# Side-chain swaps in a nanobody against Staphylococcus aureus UreG

The starting design was a 116-residue nanobody (VHH), modelled against a patch of helices and loops on the urease accessory protein UreG from Staphylococcus aureus. All structures and outcomes described here were computed from predictions of the interface, not measured.

Target sequence: MANPIKIGIGGPVGAGKTQLIEKVVKRLSKEMSIGVITNDIYTKEDEKILVNSGVLPESRIIGVETGGCPHTAIREDASMNFAAIDELLERHDDIELIFIESGGDNLAATFSPELVDFSIYIIDVAQGEKIPRKGGQGMIKSDFFVINKTDLAPYVGASLEQMAEDTKVFRGKRPFTFTNLKTDEGLDEVIDWIERDTLLKGLS

Starting nanobody: QLQLVESGGGLVQAGGSLRLSCTASGSTYLSGWFRQGPGKEREFVAVIDLDDGDTYYVDSVKGRFTISRDNAKNTLYLQMNSLKSEDTAVYYCAASINPYNLEIYWGKGTRVTVSS

Modelled complex:
Amino acid sequence: MANPIKIGIGGPVGAGKTQLIEKVVKRLSKEMSIGVITNDIYTKEDEKILVNSGVLPESRIIGVETGGCPHTAIREDASMNFAAIDELLERHDDIELIFIESGGDNLAATFSPELVDFSIYIIDVAQGEKIPRKGGQGMIKSDFFVINKTDLAPYVGASLEQMAEDTKVFRGKRPFTFTNLKTDEGLDEVIDWIERDTLLKGLS
Amino acid sequence: QLQLVESGGGLVQAGGSLRLSCTASGSTYLSGWFRQGPGKEREFVAVIDLDDGDTYYVDSVKGRFTISRDNAKNTLYLQMNSLKSEDTAVYYCAASINPYNLEIYWGKGTRVTVSS
Repeated sequence: MANPIKIGIGGPVGAGKTQLIEKVVKRLSKEMSIGVITNDIYTKEDEKILVNSGVLPESRIIGVETGGCPHTAIREDASMNFAAIDELLERHDDIELIFIESGGDNLAATFSPELVDFSIYIIDVAQGEKIPRKGGQGMIKSDFFVINKTDLAPYVGASLEQMAEDTKVFRGKRPFTFTNLKTDEGLDEVIDWIERDTLLKGLS
Repeated sequence: QLQLVESGGGLVQAGGSLRLSCTASGSTYLSGWFRQGPGKEREFVAVIDLDDGDTYYVDSVKGRFTISRDNAKNTLYLQMNSLKSEDTAVYYCAASINPYNLEIYWGKGTRVTVSS
């Protein structure tokens, strides 16, 4: 495959973006050639987390330092991310799938349609009970939506049933799931969506 | 079975401060505070995730209350500043011991009374 599928992972800091990538990559890298691009403000901390996890060789992970403009780096001026894609493909011309993790911490961030083919947006239960009333374009228009940290629901008084109903109102037919990435609950739904709806795996 | 013991409650004037403590008999991964005012249902106040240190608060206490943990002592704290009469309640410590079992263990509570 000369043209990998690019999947953007967006969402606020602390929602679980890097953890989702780690868990998905651990499952998919056994059968696919994968690269990852992270967008960090100053320290490449998400790149270091992924490298230290051992889920991929370091050569398949590139950190982009965005400075104070992490939202711009995935949307209005994606030149560093395009360069990172080119570098990944130069290192490994057999890459079939690239994850691009957003930096930043707001609910409005979206990926340029020229940069990614599909997008996943992730929030946590504590941020999200009123998301349909506060939601940004990333939550509403992402191709897949993840509501993480379901173990917090009984503490923060969040109704997962109510959140699901509200999410259906704002997303219509666009899919979503709940996860607890500490236990991998819900992870199969994310992986099934990636395999079924992005990778066209019927071509094997 | 996990045992949780609260302390530090008492009578305090409005605008004052109080620190609650909760000592756990074993390891926890989510720990928090709930409160029950007169004639009301128990309500969430604050929780800390001990795996990553993230904290979460009910809106009415944000900026006034701070949850923290001393891991060496298995002790959870709630620092309550700028107290108001509506903060009057029995405060309960709550905890879960692992992410595969979401059961919540409860302390017996400590009373906080905020006078005008």

Residues were numbered sequentially along each chain, not by an antibody scheme. The interface centred on the target's helical Tyr155, which was surrounded by the binder's Leu30, Phe34, Phe44, Val47 and Ile104 and hydrogen-bonded to its Ser96. In the target's loops, Lys182 formed salt bridges with the binder's Asp49 and Asp51, and Lys149 with its Asp52 and Asp54.

## V47M

V47M was predicted to be strongly deleterious. The binder's Val47 had rested against the target's Tyr155, but with methionine the nanobody could not be placed reliably. The longer side chain may have crowded the residues around the ring.

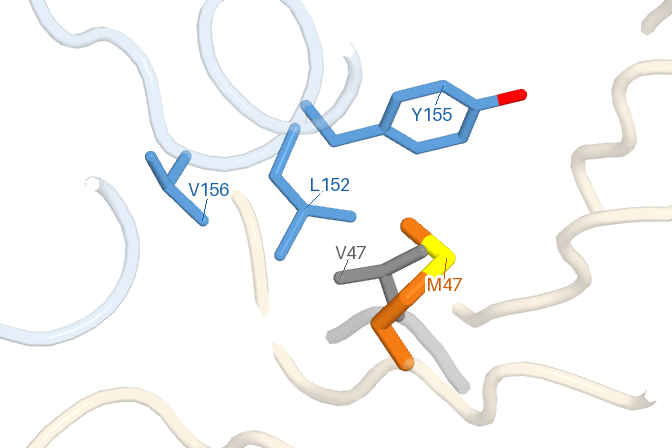
V47M beside the target's Leu152, Tyr155 and Val156, with the old side chain in gray, the new one in orange and target residues in blue. Throughout, dashed lines are the polar contacts of just the one model drawn; the text counts only contacts that most of the models share.

## V47I

The V47I variant scored far below the starting design. Isoleucine kept valine's branching and added only one carbon, yet no dependable binding arrangement emerged. This suggested little spare room beside the target's Tyr155.

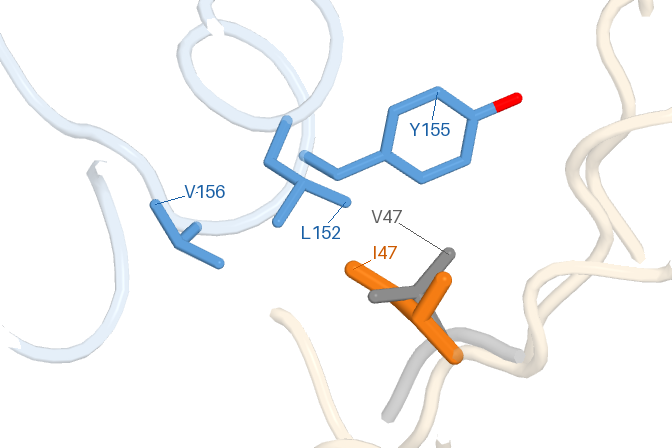
V47I with the target's Leu152, Tyr155 and Val156.

## S31M

With S31M the modelled interface improved, and the swap was carried forward. Neither serine nor methionine at this position touched the target consistently. Nearby, the binder's Tyr29 gained packing against the target's Lys182, while its Leu30 lost contact with the target's Asp151. The benefit may have been indirect, perhaps through the shape of this binder loop.

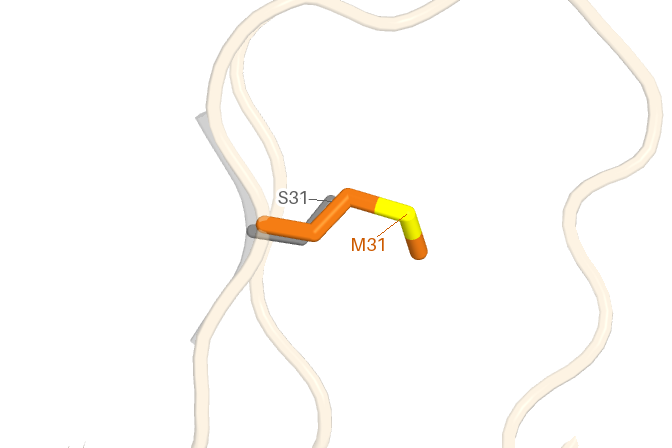
S31M, with no target residue near enough to be drawn.

## A95W

A95W made the nanobody far less likely to bind, by the model, than the best design so far. The binder's Ala95 had only grazed the target's Tyr155, and with tryptophan the prediction did not settle on a reliable complex. The bulky indole probably did not fit where a methyl group had been.

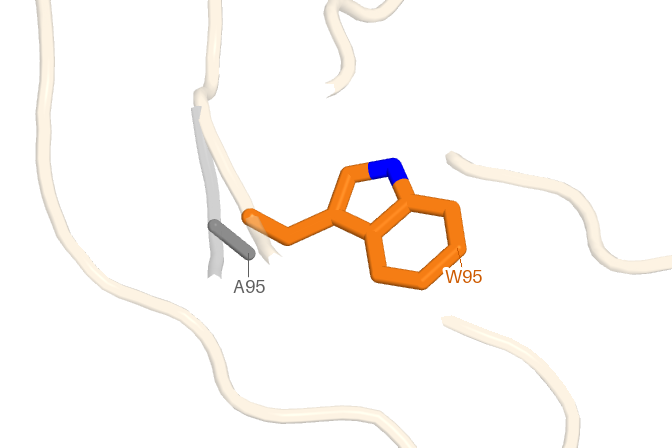
A95W, with the old binder laid onto the new pose and no target residue near enough to be drawn.

## S96T

S96T was predicted to be neutral and was not kept. Threonine preserved both the backbone and side-chain hydrogen bonding to the target's Tyr155 and added packing against it. The binder's Tyr29 also traded packing for a hydrogen bond at the target's Lys182 and came to rest on Asp151. The shared hydroxyl plausibly made the two residues interchangeable.

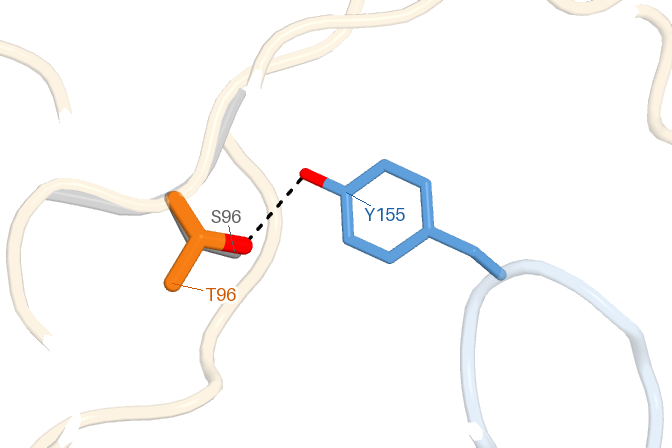
S96T beside the target's Tyr155.

## Y56S

The modelled interface deteriorated sharply with Y56S. The binder's Tyr56 had lain against the target's Ala126 and Leu152 and hydrogen-bonded to Lys149, whereas serine only brushed Ala126. The binder's Leu102 also lost contact with the target's Asp151. Serine retained a hydroxyl but apparently lacked the reach and nonpolar surface of the ring.

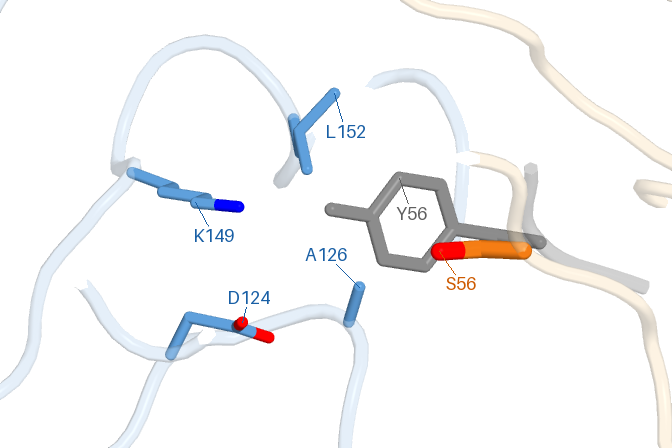
Y56S among the target's Asp124, Ala126, Lys149 and Leu152.

## I104Y

I104Y was expected to hurt badly. The binder's Ile104 had packed against the target's Pro154 and Tyr155, and tyrosine left the nanobody's placement uncertain. A long, rigid aromatic side chain may have been too large for this part of the helix surface.

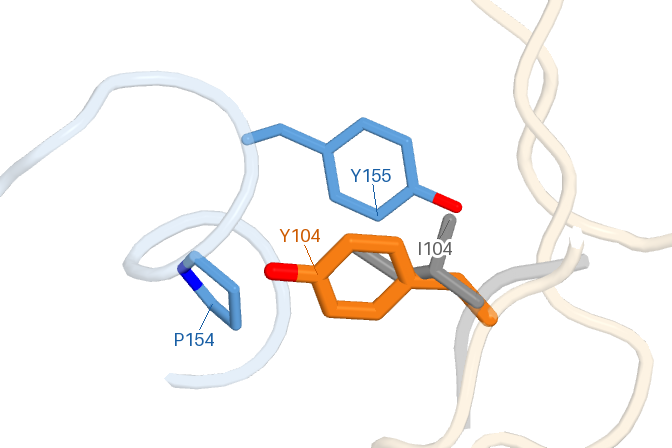
I104Y next to the target's Pro154 and Tyr155.

## D51Q

D51Q scored about level with the best design so far, and Asp51 was retained. Glutamine gave up the salt bridge to the target's Lys182 and made no lasting contact, while the binder's Asp59 came near the target's like-charged Glu129. The bridge appeared dispensable, possibly because the binder's Asp49 paired with the same lysine.

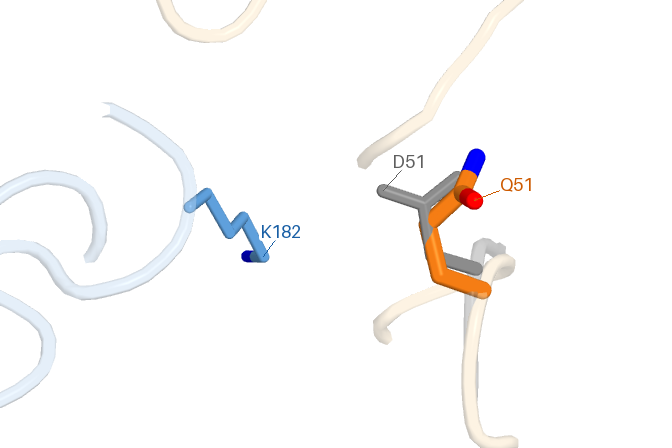
D51Q and the target's Lys182.

## L102Y

L102Y was predicted to be beneficial and joined S31M in the best design so far. The binder's Leu102 had packed only against the target's Asp151. Tyrosine lay against Thr150, Asp151 and Pro154 and hydrogen-bonded to Thr150, Asn180 and Glu185. Elsewhere, the binder's Tyr29 and Leu30 gained packing against the target's Asp151, and the binder's Pro99 gained a backbone hydrogen bond to Asn180. A ring tipped with a hydroxyl probably suited this largely polar patch better than a purely hydrocarbon side chain.

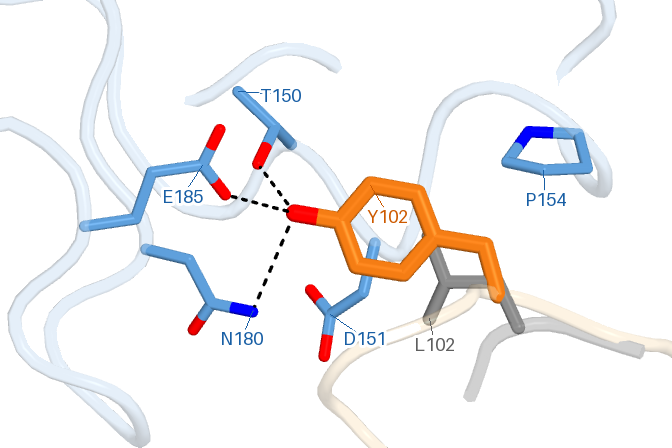
L102Y among the target's Thr150, Asp151, Pro154, Asn180 and Glu185.

## V47L

V47L was predicted to be probably deleterious and was left behind. Leucine still touched the target's Tyr155, but the binder's Tyr29 and Leu30 no longer packed against the target's Asp151, and the binder's Asp52 lost its salt bridge to Lys149. Accommodating the larger residue may have shifted the nanobody.

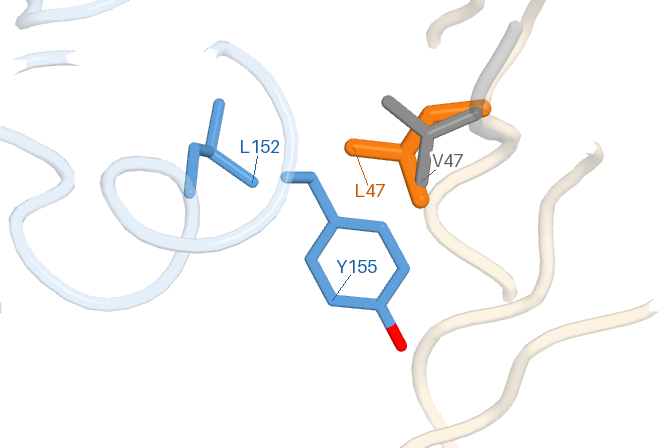
V47L beside the target's Leu152 and Tyr155.

## S96L

By the model, the S96L variant was much less likely to bind. The binder's Ser96 had hydrogen-bonded to the target's Tyr155, and leucine yielded no trustworthy complex. Since threonine had been tolerated, the position seemed to need a hydroxyl, a small side chain or both.

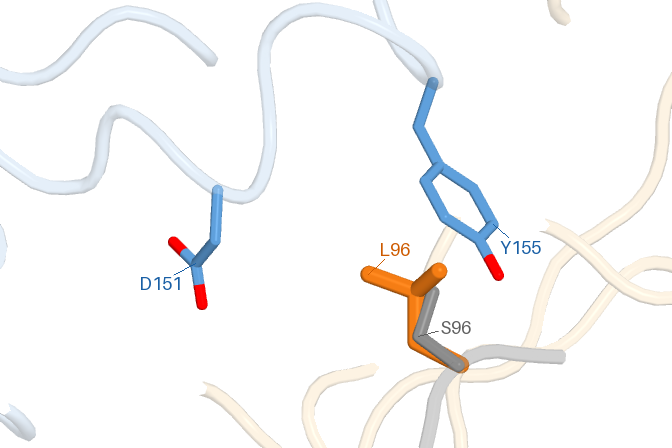
S96L with the target's Asp151 and Tyr155.

## I104W

I104W scored far below the best design so far. Where isoleucine had fitted against the target's Pro154 and Tyr155, tryptophan left the nanobody without a well-defined position. Together with I104Y, this suggested that the site could not accommodate a large aromatic residue.

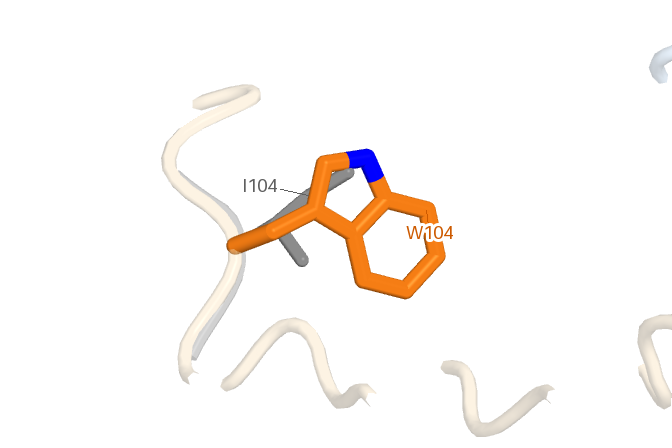
I104W, with the old binder superimposed on the new pose and no target residue close enough to show.

## V47I, revisited

Made again on the updated design, V47I was predicted to be strongly deleterious. This time isoleucine did contact the target's Tyr155, but the binder's Phe44 came away from Tyr155 and Val156, and the binder's Asp52 lost its bridge to the target's Lys149. The extra carbon seemed to disturb other contacts, consistent with the other enlargements of Val47.

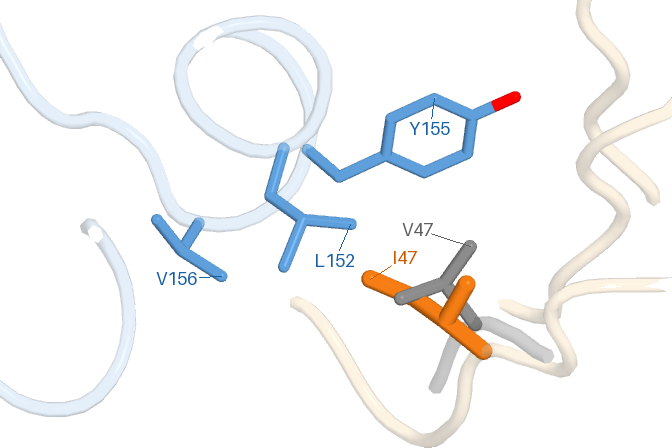
V47I near the target's Leu152, Tyr155 and Val156.

## D54R

The charge reversal D54R was expected to help, and it was carried forward with S31M/L102Y. The binder's Asp54 had formed a salt bridge with the target's Lys149. Arginine instead packed against the target's loop residues Val13 and Gly14, although it placed a positive charge near that lysine. The new packing may have outweighed the electrostatic cost, particularly as the binder's Asp52 still paired with Lys149.

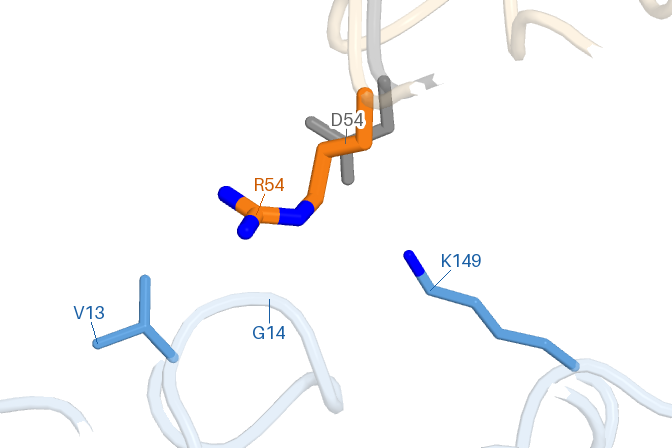
D54R with the target's Val13, Gly14 and Lys149.

## D52W

With D52W the modelled interface deteriorated. Tryptophan packed against the target's Gln19, Lys149, Leu181 and Lys182 but gave up the salt bridge to Lys149. The binder's Asp51 and Asp59 also lost their bridges to the target's Lys182 and Lys130, respectively. Broader packing apparently could not replace charge pairing among these lysines, even though the binder's Arg54 no longer sat close to Lys149.

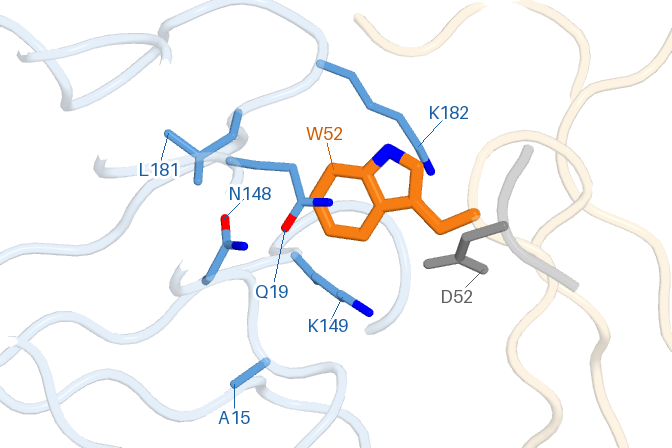
D52W among the target's Ala15, Gln19, Asn148, Lys149, Leu181 and Lys182.

## D52E

D52E left the modelled interface about as good as before and was not adopted. Glutamate maintained the salt bridge to the target's Lys149, although the bridge from the binder's Asp59 to the target's Lys130 was lost. Negative charge seemed to matter more at position 52 than exact length.

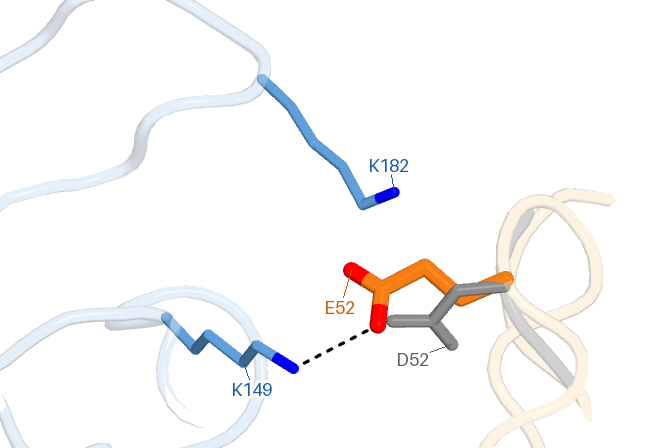
D52E beside the target's Lys149 and Lys182.

## I104P

The I104P variant scored below the best design so far. Proline still packed against the target's Pro154 and Tyr155, and the binder's Ala95 gained a backbone hydrogen bond to Tyr155. The binder's Asp59 lost its bridge to the target's Lys130, but so had the neutral D52E variant, so the contacts did not readily explain the result. Proline's backbone constraints may have contributed.

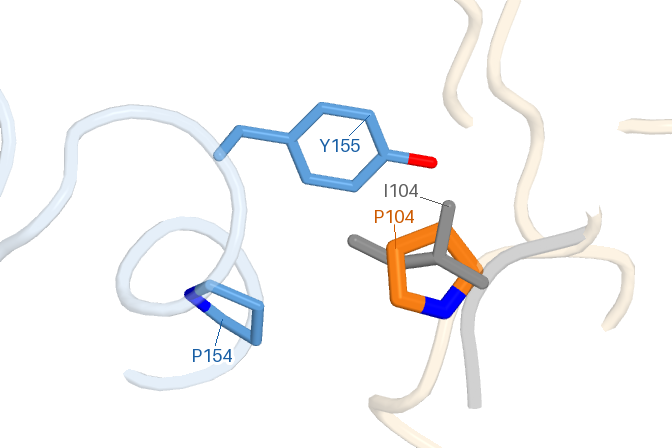
I104P next to the target's Pro154 and Tyr155.

## The final design and the target's preferences

The best design overall carried S31M/D54R/L102Y. It scored far above the starting design, and its interface was predicted with confidence.

Final nanobody: QLQLVESGGGLVQAGGSLRLSCTASGSTYLMGWFRQGPGKEREFVAVIDLDDGRTYYVDSVKGRFTISRDNAKNTLYLQMNSLKSEDTAVYYCAASINPYNYEIYWGKGTRVTVSS

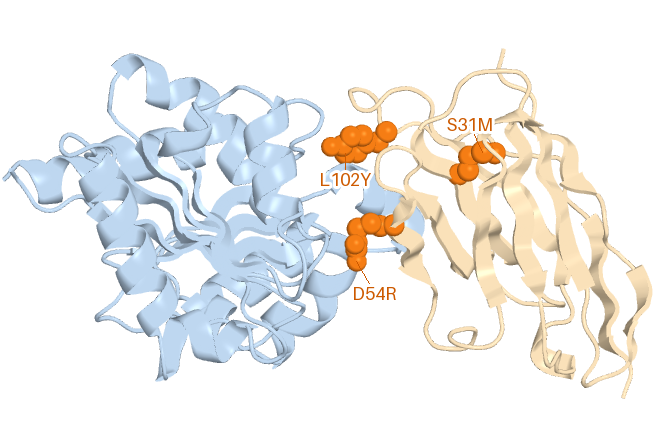
The whole final complex, with UreG in pale blue, the nanobody in pale orange and the side chains of S31M/D54R/L102Y as orange spheres.

The predictions favored a close-fitting hydrophobic enclosure for the target's Tyr155, built from the binder's Leu30, Phe34, Phe44, Val47 and Ile104, of which the first three were never varied. Valine at 47 and isoleucine at 104 did best among the residues tried, and position 96 suited a small hydroxyl-bearing residue, either serine or threonine.

Around this core, they favored tyrosines at binder positions 56 and 102 for combined packing and hydrogen bonding, an acid at 52 facing the target's Lys149, and arginine at 54 reaching the target's Val13 and Gly14. Methionine was preferred at 31 despite making no steady contact, while the charge at 51 appeared optional. The predictions argued against larger side chains at 47, tryptophan at 52 or 95, serine at 56, leucine at 96, and large aromatics or proline at 104. Added bulk was favored at some positions away from the target's Tyr155, but at none of those tested immediately around it.